# A minibinder for an alphaproteobacterial cysteine hydrolase

The binder covers a surface of this cysteine hydrolase where the start of a helix lies beside a long loop leading into a second helix, with an exposed tryptophan among polar and charged neighbors. All structures and outcomes here come from a structural model, so they are plausible predictions that no experiment has checked.

Target sequence: MNRCMIVVDMQNYFRPGPGMVAQINQLAATMPTCATLFVHDEQQVPLVKFGRTPPQDSTTMISAMATFPKPGFGIPAQALEWLKKQQPDEVLVAGCHTDANLLAAGFSLFNAGMRPAVLPQLCFGNDWYMHTVTTGVWEREIGKVYQSAAELQFGSL

Starting binder: QDVDDIEFKDDEEVEDYIIYLLDRAEEAGMISEGLSDNILDQLDAGELDFDELLDIARFIYNNPLKQ

The predicted pose of the binder on its target:
Amino acid sequence: MNRCMIVVDMQNYFRPGPGMVAQINQLAATMPTCATLFVHDEQQVPLVKFGRTPPQDSTTMISAMATFPKPGFGIPAQALEWLKKQQPDEVLVAGCHTDANLLAAGFSLFNAGMRPAVLPQLCFGNDWYMHTVTTGVWEREIGKVYQSAAELQFGSL
Amino acid sequence: QDVDDIEFKDDEEVEDYIIYLLDRAEEAGMISEGLSDNILDQLDAGELDFDELLDIARFIYNNPLKQ
């Protein structure tokens, strides 16, 4: 299986657990990996107008081959082009937030004709219930939900 | 230990187990500060029933802890 990974918004502002960051970086060493960064631009996505506090940093915690800033939801065009060049059989999606930007990335990849997959243990949100519901939505509407890291390693054969 | 293998007497026992699981997940760095705070706030509010408490315990065990 030709798998690549996109890691969504793993930046200090979102306060990911350091063990999860380490596991994502360990996995990133085994396959082509890019990362996105949430970098606020009020003109493109008016977070402040909508009463939202924009992220305050622009540095990824992920040792990725390429990093692509975006002002909001979904996958920036440059990241999609990067992923297409890998000609993947599957795109593994990790990062945050499960029920927001990560879900939007899943639909963006589906709409781009790719095979998005997720390992929920490498994803997080700020609400445990919404995380759980969202993994159910992913399985029904988007693609594969791996149940463990072991399944990911053996499922690729 | 799988949550479904444990017989809990009452809500307090489930809450104590949730706190234990959170401590384990925090030690492993597999749970974000925001998610841990979300769970602790819900426990403190005291509005969850037994089944909802079990669902939280299952979430922590199966997501950040179970590899």
């Amino acid at each position: 299986m030709n798998r690549c990974m996109i890691v969504v918004d793993m930046q200090n502002y979102f306060r990911p657990g350091p063990g999860m960051v380490a596991q994502i970086n360990q996995l990133a060493a085994t396959m082509p990996t890019c990362a996105t960064l949430f970098v606020h631009d009020e003109q493109q996505v008016p977070l402040v107008k909508f009463g939202r506090t924009p992220p305050q940093d622009s540095t990824t915690m992920i040792s990725a081959m390429a990093t692509f800033p975006k002002p909001g939801f979904g996958i920036p065009a440059q990241a999609l082009e990067w992923l297409k060049k890998q000609q993947p059989d599957e795109v593994l999606v990790a990062g945050c937030h499960t029920d927001a930007n990560l879900l939007a990335a899943g639909f963006s990849l589906f709409n781009a004709g790719m095979r998005p997959a997720v390992l929920p243990q490498l994803c997080f949100g700020n609400d445990w219930y919404m995380h759980t519901v969202t993994t159910g939505v992913w399985e029904r509407e988007i693609g594969k939900v791996y149940q463990s890291a072991a399944e990911l390693q053996f499922g690729s054969l | 230990q799988d949550v479904d293998d444990i017989e809990f007497k009452d809500d307090e026992e489930v809450e104590d187990y949730i706190i234990y699981l959170l401590d384990r997940a925090e030690e492993a760095g597999m749970i974000s500060e925001g998610l841990s705070d979300n769970i602790l706030d819900q426990l403190d509010a005291g509005e969850l029933d037994f089944d909802e408490l079990l669902d939280i315990a299952r979430f922590i065990y199966n997501n950040p802890l179970k590899q």

On the target, the patch takes in R15 to Q23, the L119 to D127 loop, and the helical W128 and H131. The 67-residue binder meets it with its second and third helices, the loop before the second, and its tail. Every edit is to the binder, and each design is compared with the current lead, initially the starting sequence.

## The rim and the first interhelical loop

What does E33H+N62D do? Binder E33, in the second helix, forms a salt bridge with target R15, while N62, in the third, only grazes target Q121.

Prediction: A large loss, with no reliable bound pose. Mostly neutral histidine is a poor substitute for a carboxylate beside arginine, but either edit could be responsible.

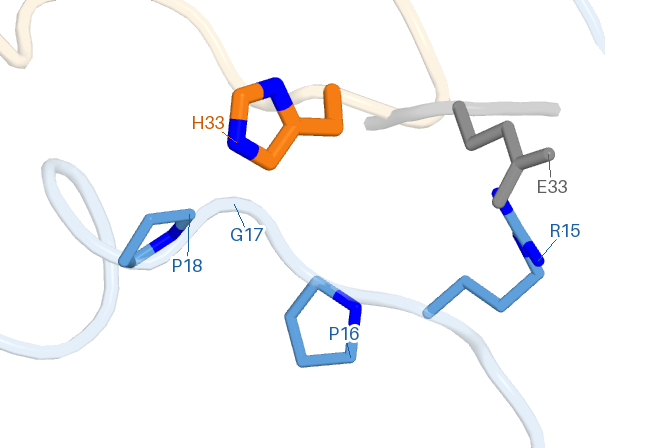
E33H near target R15, P16, G17 and P18, with the old side chain gray, the new one orange and target residues blue. Each close-up shows one of several predicted models, with close polar atoms joined by dashes; some don't hold up in repeat predictions, and the text doesn't count them.

How does A28D+D55K fare? A28, in the binder's first helix, lies at the edge of contact with target G19, and D55, in the third, rests against target W128.

Prediction: Binding is much weaker, and the model cannot place the binder with confidence. Adding one charge and reversing another may disturb the binder's own helices, though the contacts do not settle this.

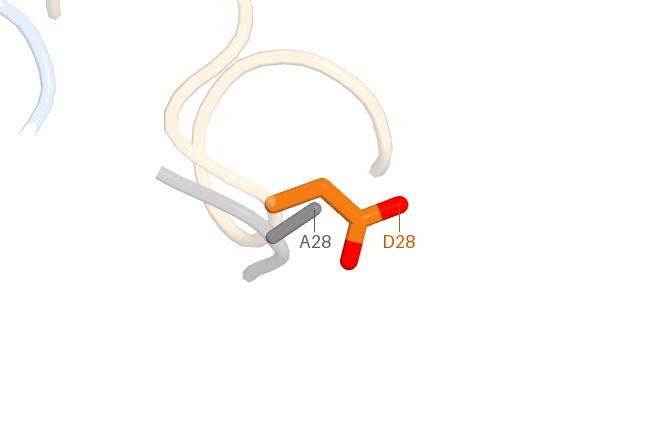
A28D, overlaid on the earlier pose, with no target residue near enough to draw.

What follows from S32Y+L35T? The binder's loop residue S32 sits against target F124, and L35, in the second helix, against target D127 and W128.

Prediction: Affinity falls sharply, and no dependable pose emerges. Tyrosine may be too bulky for the serine's place, while threonine offers less hydrophobic surface than leucine.

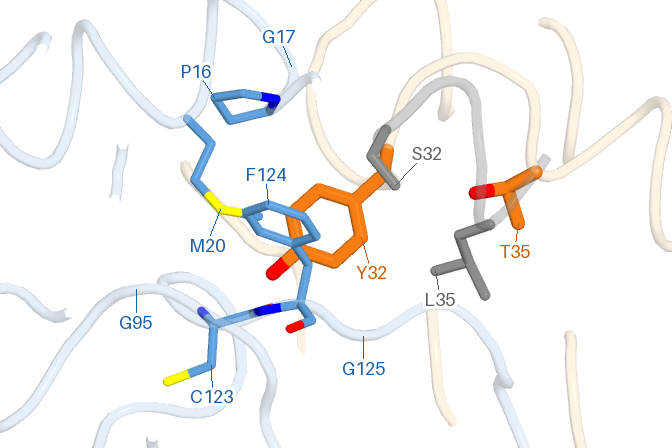
S32Y+L35T, overlaid on the earlier pose, near target residues including M20, C123, F124 and G125.

What about A28W+G29Q? Binder A28 just brushes target G19, and the backbone of G29, in the adjoining loop, hydrogen-bonds to the backbone of target G19 and M20.

Prediction: The pair greatly impairs binding and leaves the pose uncertain. Glycine permits turns and close approaches that glutamine may not, and tryptophan could add crowding.

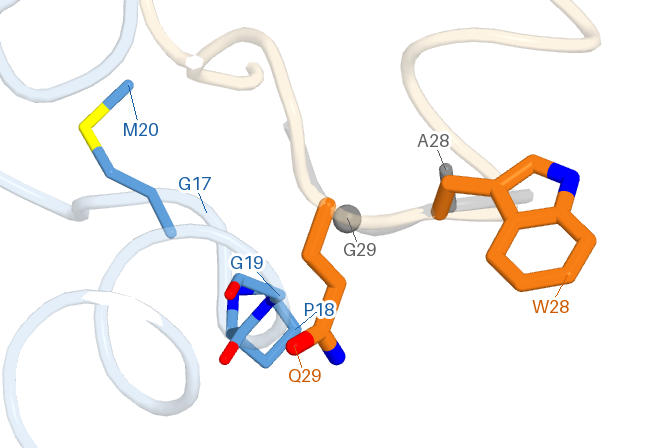
A28W+G29Q, overlaid on the earlier pose, beside target G17, P18, G19 and M20.

## The third helix and the tail

What is the effect of G34A+N63Y? G34, in the binder's second helix, barely reaches target N126. N63, in the third, hydrogen-bonds to target H131.

Prediction: A gain, and this design becomes the current lead. Y63 lies against target P120, Q121 and H131 and hydrogen-bonds to the backbone of target C123, while A34 still only skims target N126. The ring probably fills space that asparagine left open, and alanine may steady its helix, but their shares cannot be separated here.

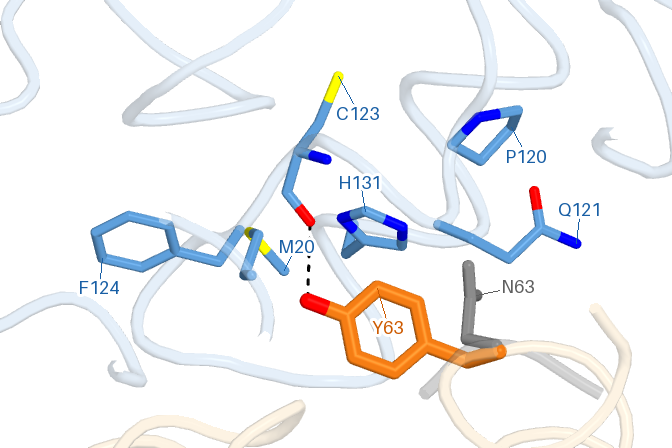
N63Y among target M20, P120, Q121, C123, F124 and H131.

How does Y63H compare? It replaces the tyrosine that touches target P120, Q121 and H131 and bonds to the target's C123 backbone.

Prediction: Binding is weaker. H63 keeps those contacts and adds hydrogen bonds to target H131 and the backbone of target P120. Extra hydrogen bonds need not help, since polar groups must shed water to form them. The larger, more hydrophobic tyrosine ring probably suits this site better.

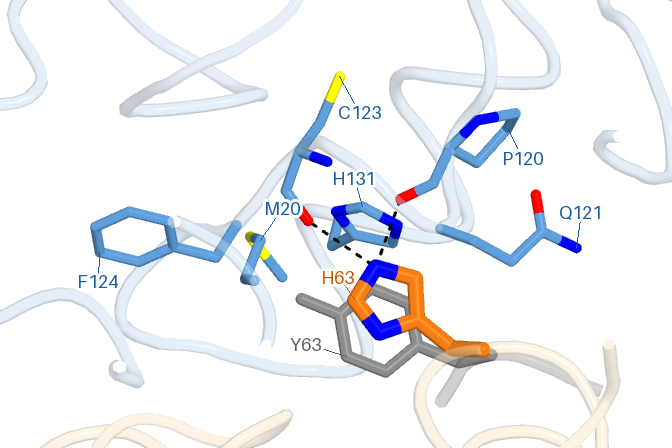
Y63H among target M20, P120, Q121, C123, F124 and H131.

What does I60V do? I60, in the binder's third helix, has no lasting contact with the target.

Prediction: Affinity rises, so the current lead now carries G34A+I60V+N63Y. V60 makes no steady contact either, but binder L65 now meets target Q23, and binder D55 eases away from target W128. The smaller side chain may let the helix settle differently, though the contacts give no direct explanation.

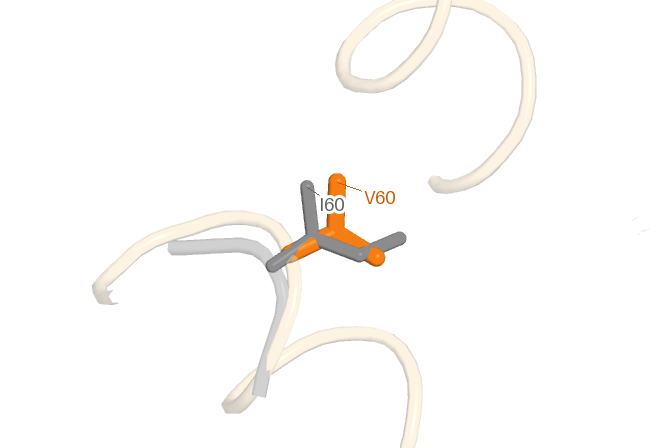
I60V, with no target residue near enough to draw.

What comes of D55N+L65Y? Binder D55 now only grazes target W128, while L65, in the tail, nestles against target Q23 and Q121.

Prediction: A large loss. N55 packs against target W128, but Y65 finds no steady partner. A rigid aromatic ring may fit poorly where leucine lay, although the lost charge at 55 could also matter.

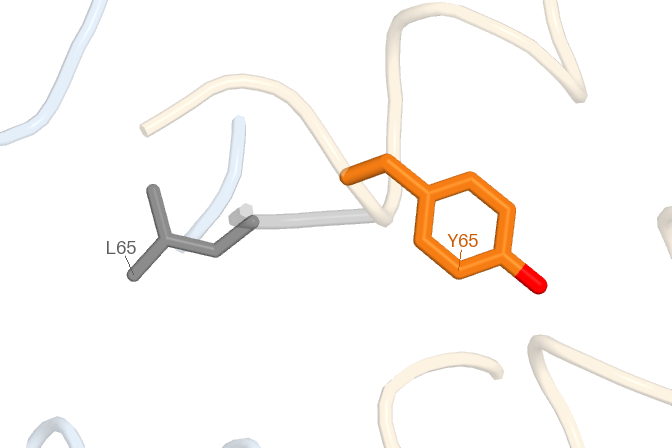
L65Y, with the old binder overlaid on the new pose and no target residue near enough to draw.

## Around the target's tryptophan

How does L35T+Q42N fare? Both sites are in the binder's second helix, where L35 covers target D127 and W128, and Q42 hydrogen-bonds to the same tryptophan.

Prediction: Binding is far weaker, with no trustworthy pose. Both side chains become shorter, which could loosen the packing and pull the hydrogen bond out of reach.

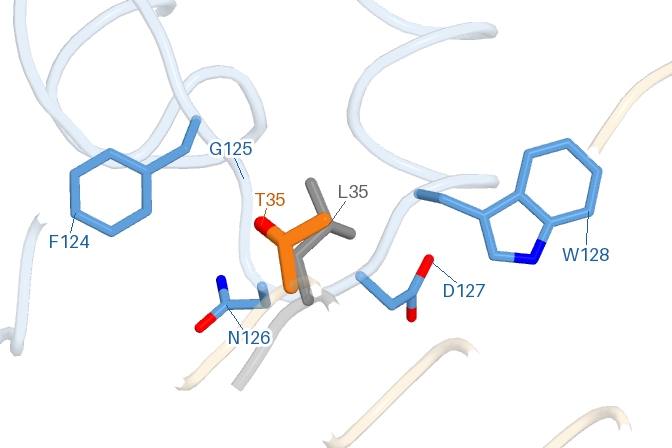
L35T beside target F124, G125, N126, D127 and W128.

And L35T+S36M? Here the same edit to the leucine on target D127 and W128 is joined by one at binder S36, which has no steady target contact.

Prediction: Affinity drops steeply, and the binder's placement is unresolved. Methionine adds bulk but evidently does not make up for the missing leucine.

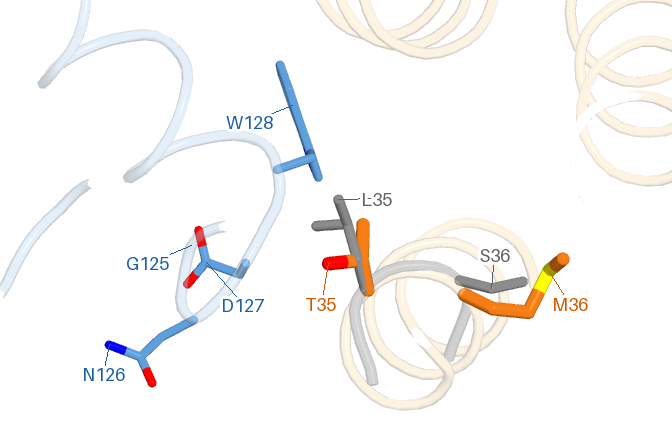
L35T+S36M near target G125, N126, D127 and W128.

What does L35T do alone? The only side chain replaced is the leucine lying on target D127 and W128.

Prediction: A loss, though smaller than with the paired edits. T35 hydrogen-bonds to the backbone of target G125, and binder A34 closes on target N126, but the leucine's packing is gone. Hydrophobic cover seems worth more here than a polar bond. Q42N and S36M each appear to add a cost, at least alongside T35.

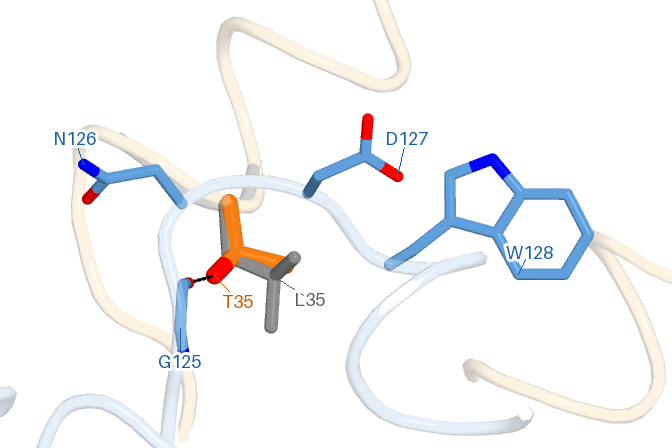
L35T beside target G125, N126, D127 and W128.

What happens with I56R? I56 presses on target W128 from the binder's third helix.

Prediction: This edit severely impairs binding, and no convincing pose remains. Arginine can stack on tryptophan, but a long, charged side chain is probably hard to fit into this hydrophobic cluster.

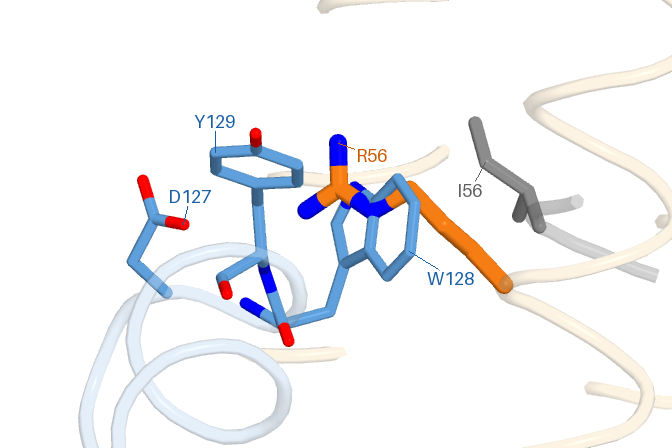
I56R, overlaid on the earlier pose, near target D127, W128 and Y129.

## The polar edges and the tail

What does N62D do by itself? Binder N62 makes only glancing contact with target Q121.

Prediction: Binding is weaker. D62 remains just as marginal, but binder Y63 trades target M20 for P120, and binder L65 leaves target Q23 and Q121. The new charge may unsettle the helix end and tail. The earlier loss with E33H+N62D was larger, which hints that E33 matters too, although that design had a different parent.

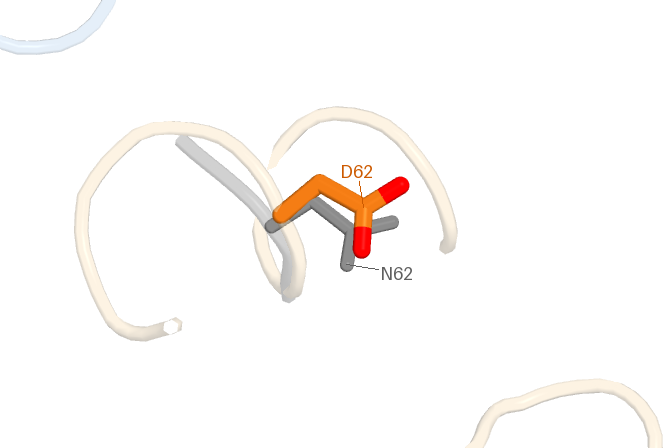
N62D, with no target residue near enough to draw.

How does N38Q+Y63N compare? N38, in the binder's second helix, touches target N126 and D127 and hydrogen-bonds to the target's W128 backbone. Y63 contacts target M20, Q121 and H131 and bonds to the C123 backbone.

Prediction: A large loss. Q38 bonds to the backbone of target N126 and W128 and still touches D127, while N63 makes only its original bond to target H131. Binder D55 returns to target W128, and binder L65 loses both its glutamine partners. Removing the ring is a plausible cause, in line with Y63H, but N38Q may contribute.

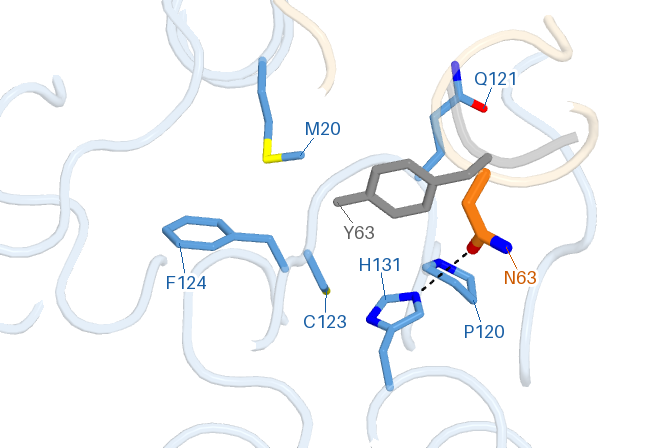
Y63N among target M20, P120, Q121, C123, F124 and H131.

What about D55N+L65F? Again, binder D55 is at the fringe of target W128, and L65 lies against target Q23 and Q121.

Prediction: Affinity falls, though less than with D55N+L65Y. N55 stays at the fringe, F65 has no stable contact, and binder Y63 loses target M20. A new backbone bond from binder Q67 to target A150 does not compensate. Neither aromatic ring reproduces leucine's packing, and tyrosine's hydroxyl seems to cost more, but D55N accompanies both and may share the blame.

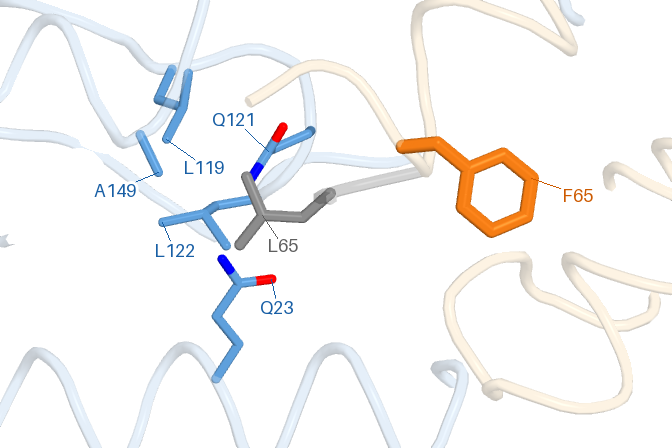
L65F near target Q23, L119, Q121, L122 and A149.

What is the effect of A34N+N38D? Binder A34 just skims target N126, while N38 lies on target N126 and D127 and bonds to the W128 backbone.

Prediction: Binding is much weaker. N34 only brushes target F14, R15 and N126, and D38 brings a negative charge close to target D127. Binder Q42 loses its bond to target W128, and binder L65 leaves target Q23. Binder Y63 slips from target M20 to P120, and binder D55 regains target W128. Repulsion between the aspartates is a likely cause, though neither edit is tested alone.

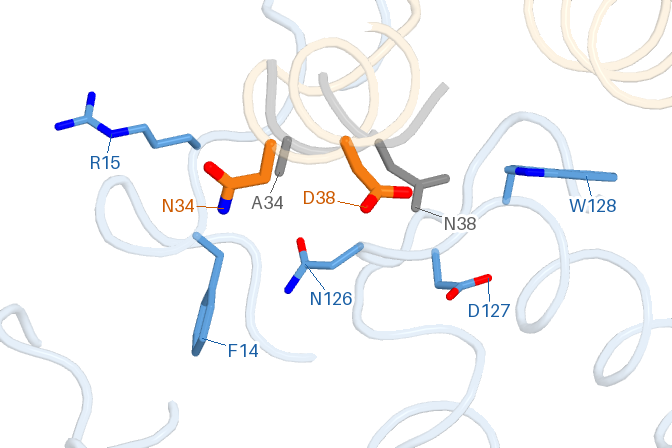
A34N+N38D beside target F14, R15, N126, D127 and W128.

## What the target wants from a binder

The best design carries G34A+I60V+N63Y. Its predicted binding is far stronger than that of the starting binder, and its interface is modelled with confidence.

Final binder: QDVDDIEFKDDEEVEDYIIYLLDRAEEAGMISEALSDNILDQLDAGELDFDELLDIARFVYNYPLKQ

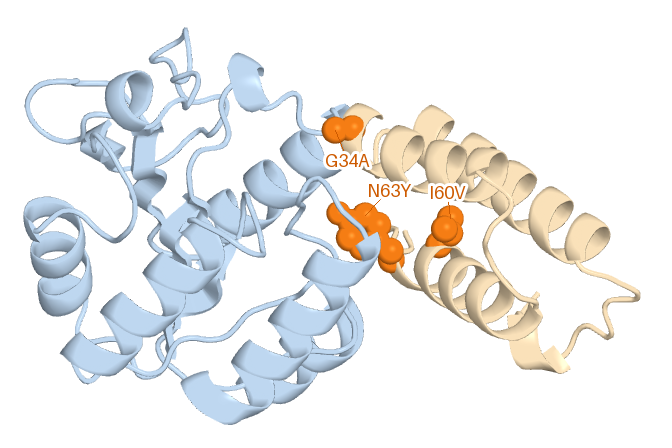
The whole final complex, with the target pale blue, the binder pale orange and side chains that differ from the start as orange spheres.

The predictions favor hydrophobic cover for target W128, supplied by binder L35, I39, I56 and F59, with the neutral amides N38 and Q42 providing hydrogen bonds. Of these, L35 and I56 have the support of single edits. At binder position 63 they favor tyrosine, which spans target M20, Q121 and H131 and reaches the C123 backbone. Behind the interface, valine is preferred to isoleucine at 60.

Other features persist in the best design, on less direct evidence. Binder G29 and M30 meet the target helix at G19 and M20, the small S32 sits on target F124, and the acidic E33 pairs with target R15. In the tail, binder L65 lies against target Q23 and Q121, and Q67 hydrogen-bonds to target Q23.

The predictions argue against threonine at binder position 35, arginine at 56, aspartate at 62 and histidine at 63. Paired edits also suggest avoiding bulk at 28, 29 and 32, aromatic rings at 65, and a negative charge beside target D127. On this surface, they generally favor well-fitted packing over extra hydrogen bonds.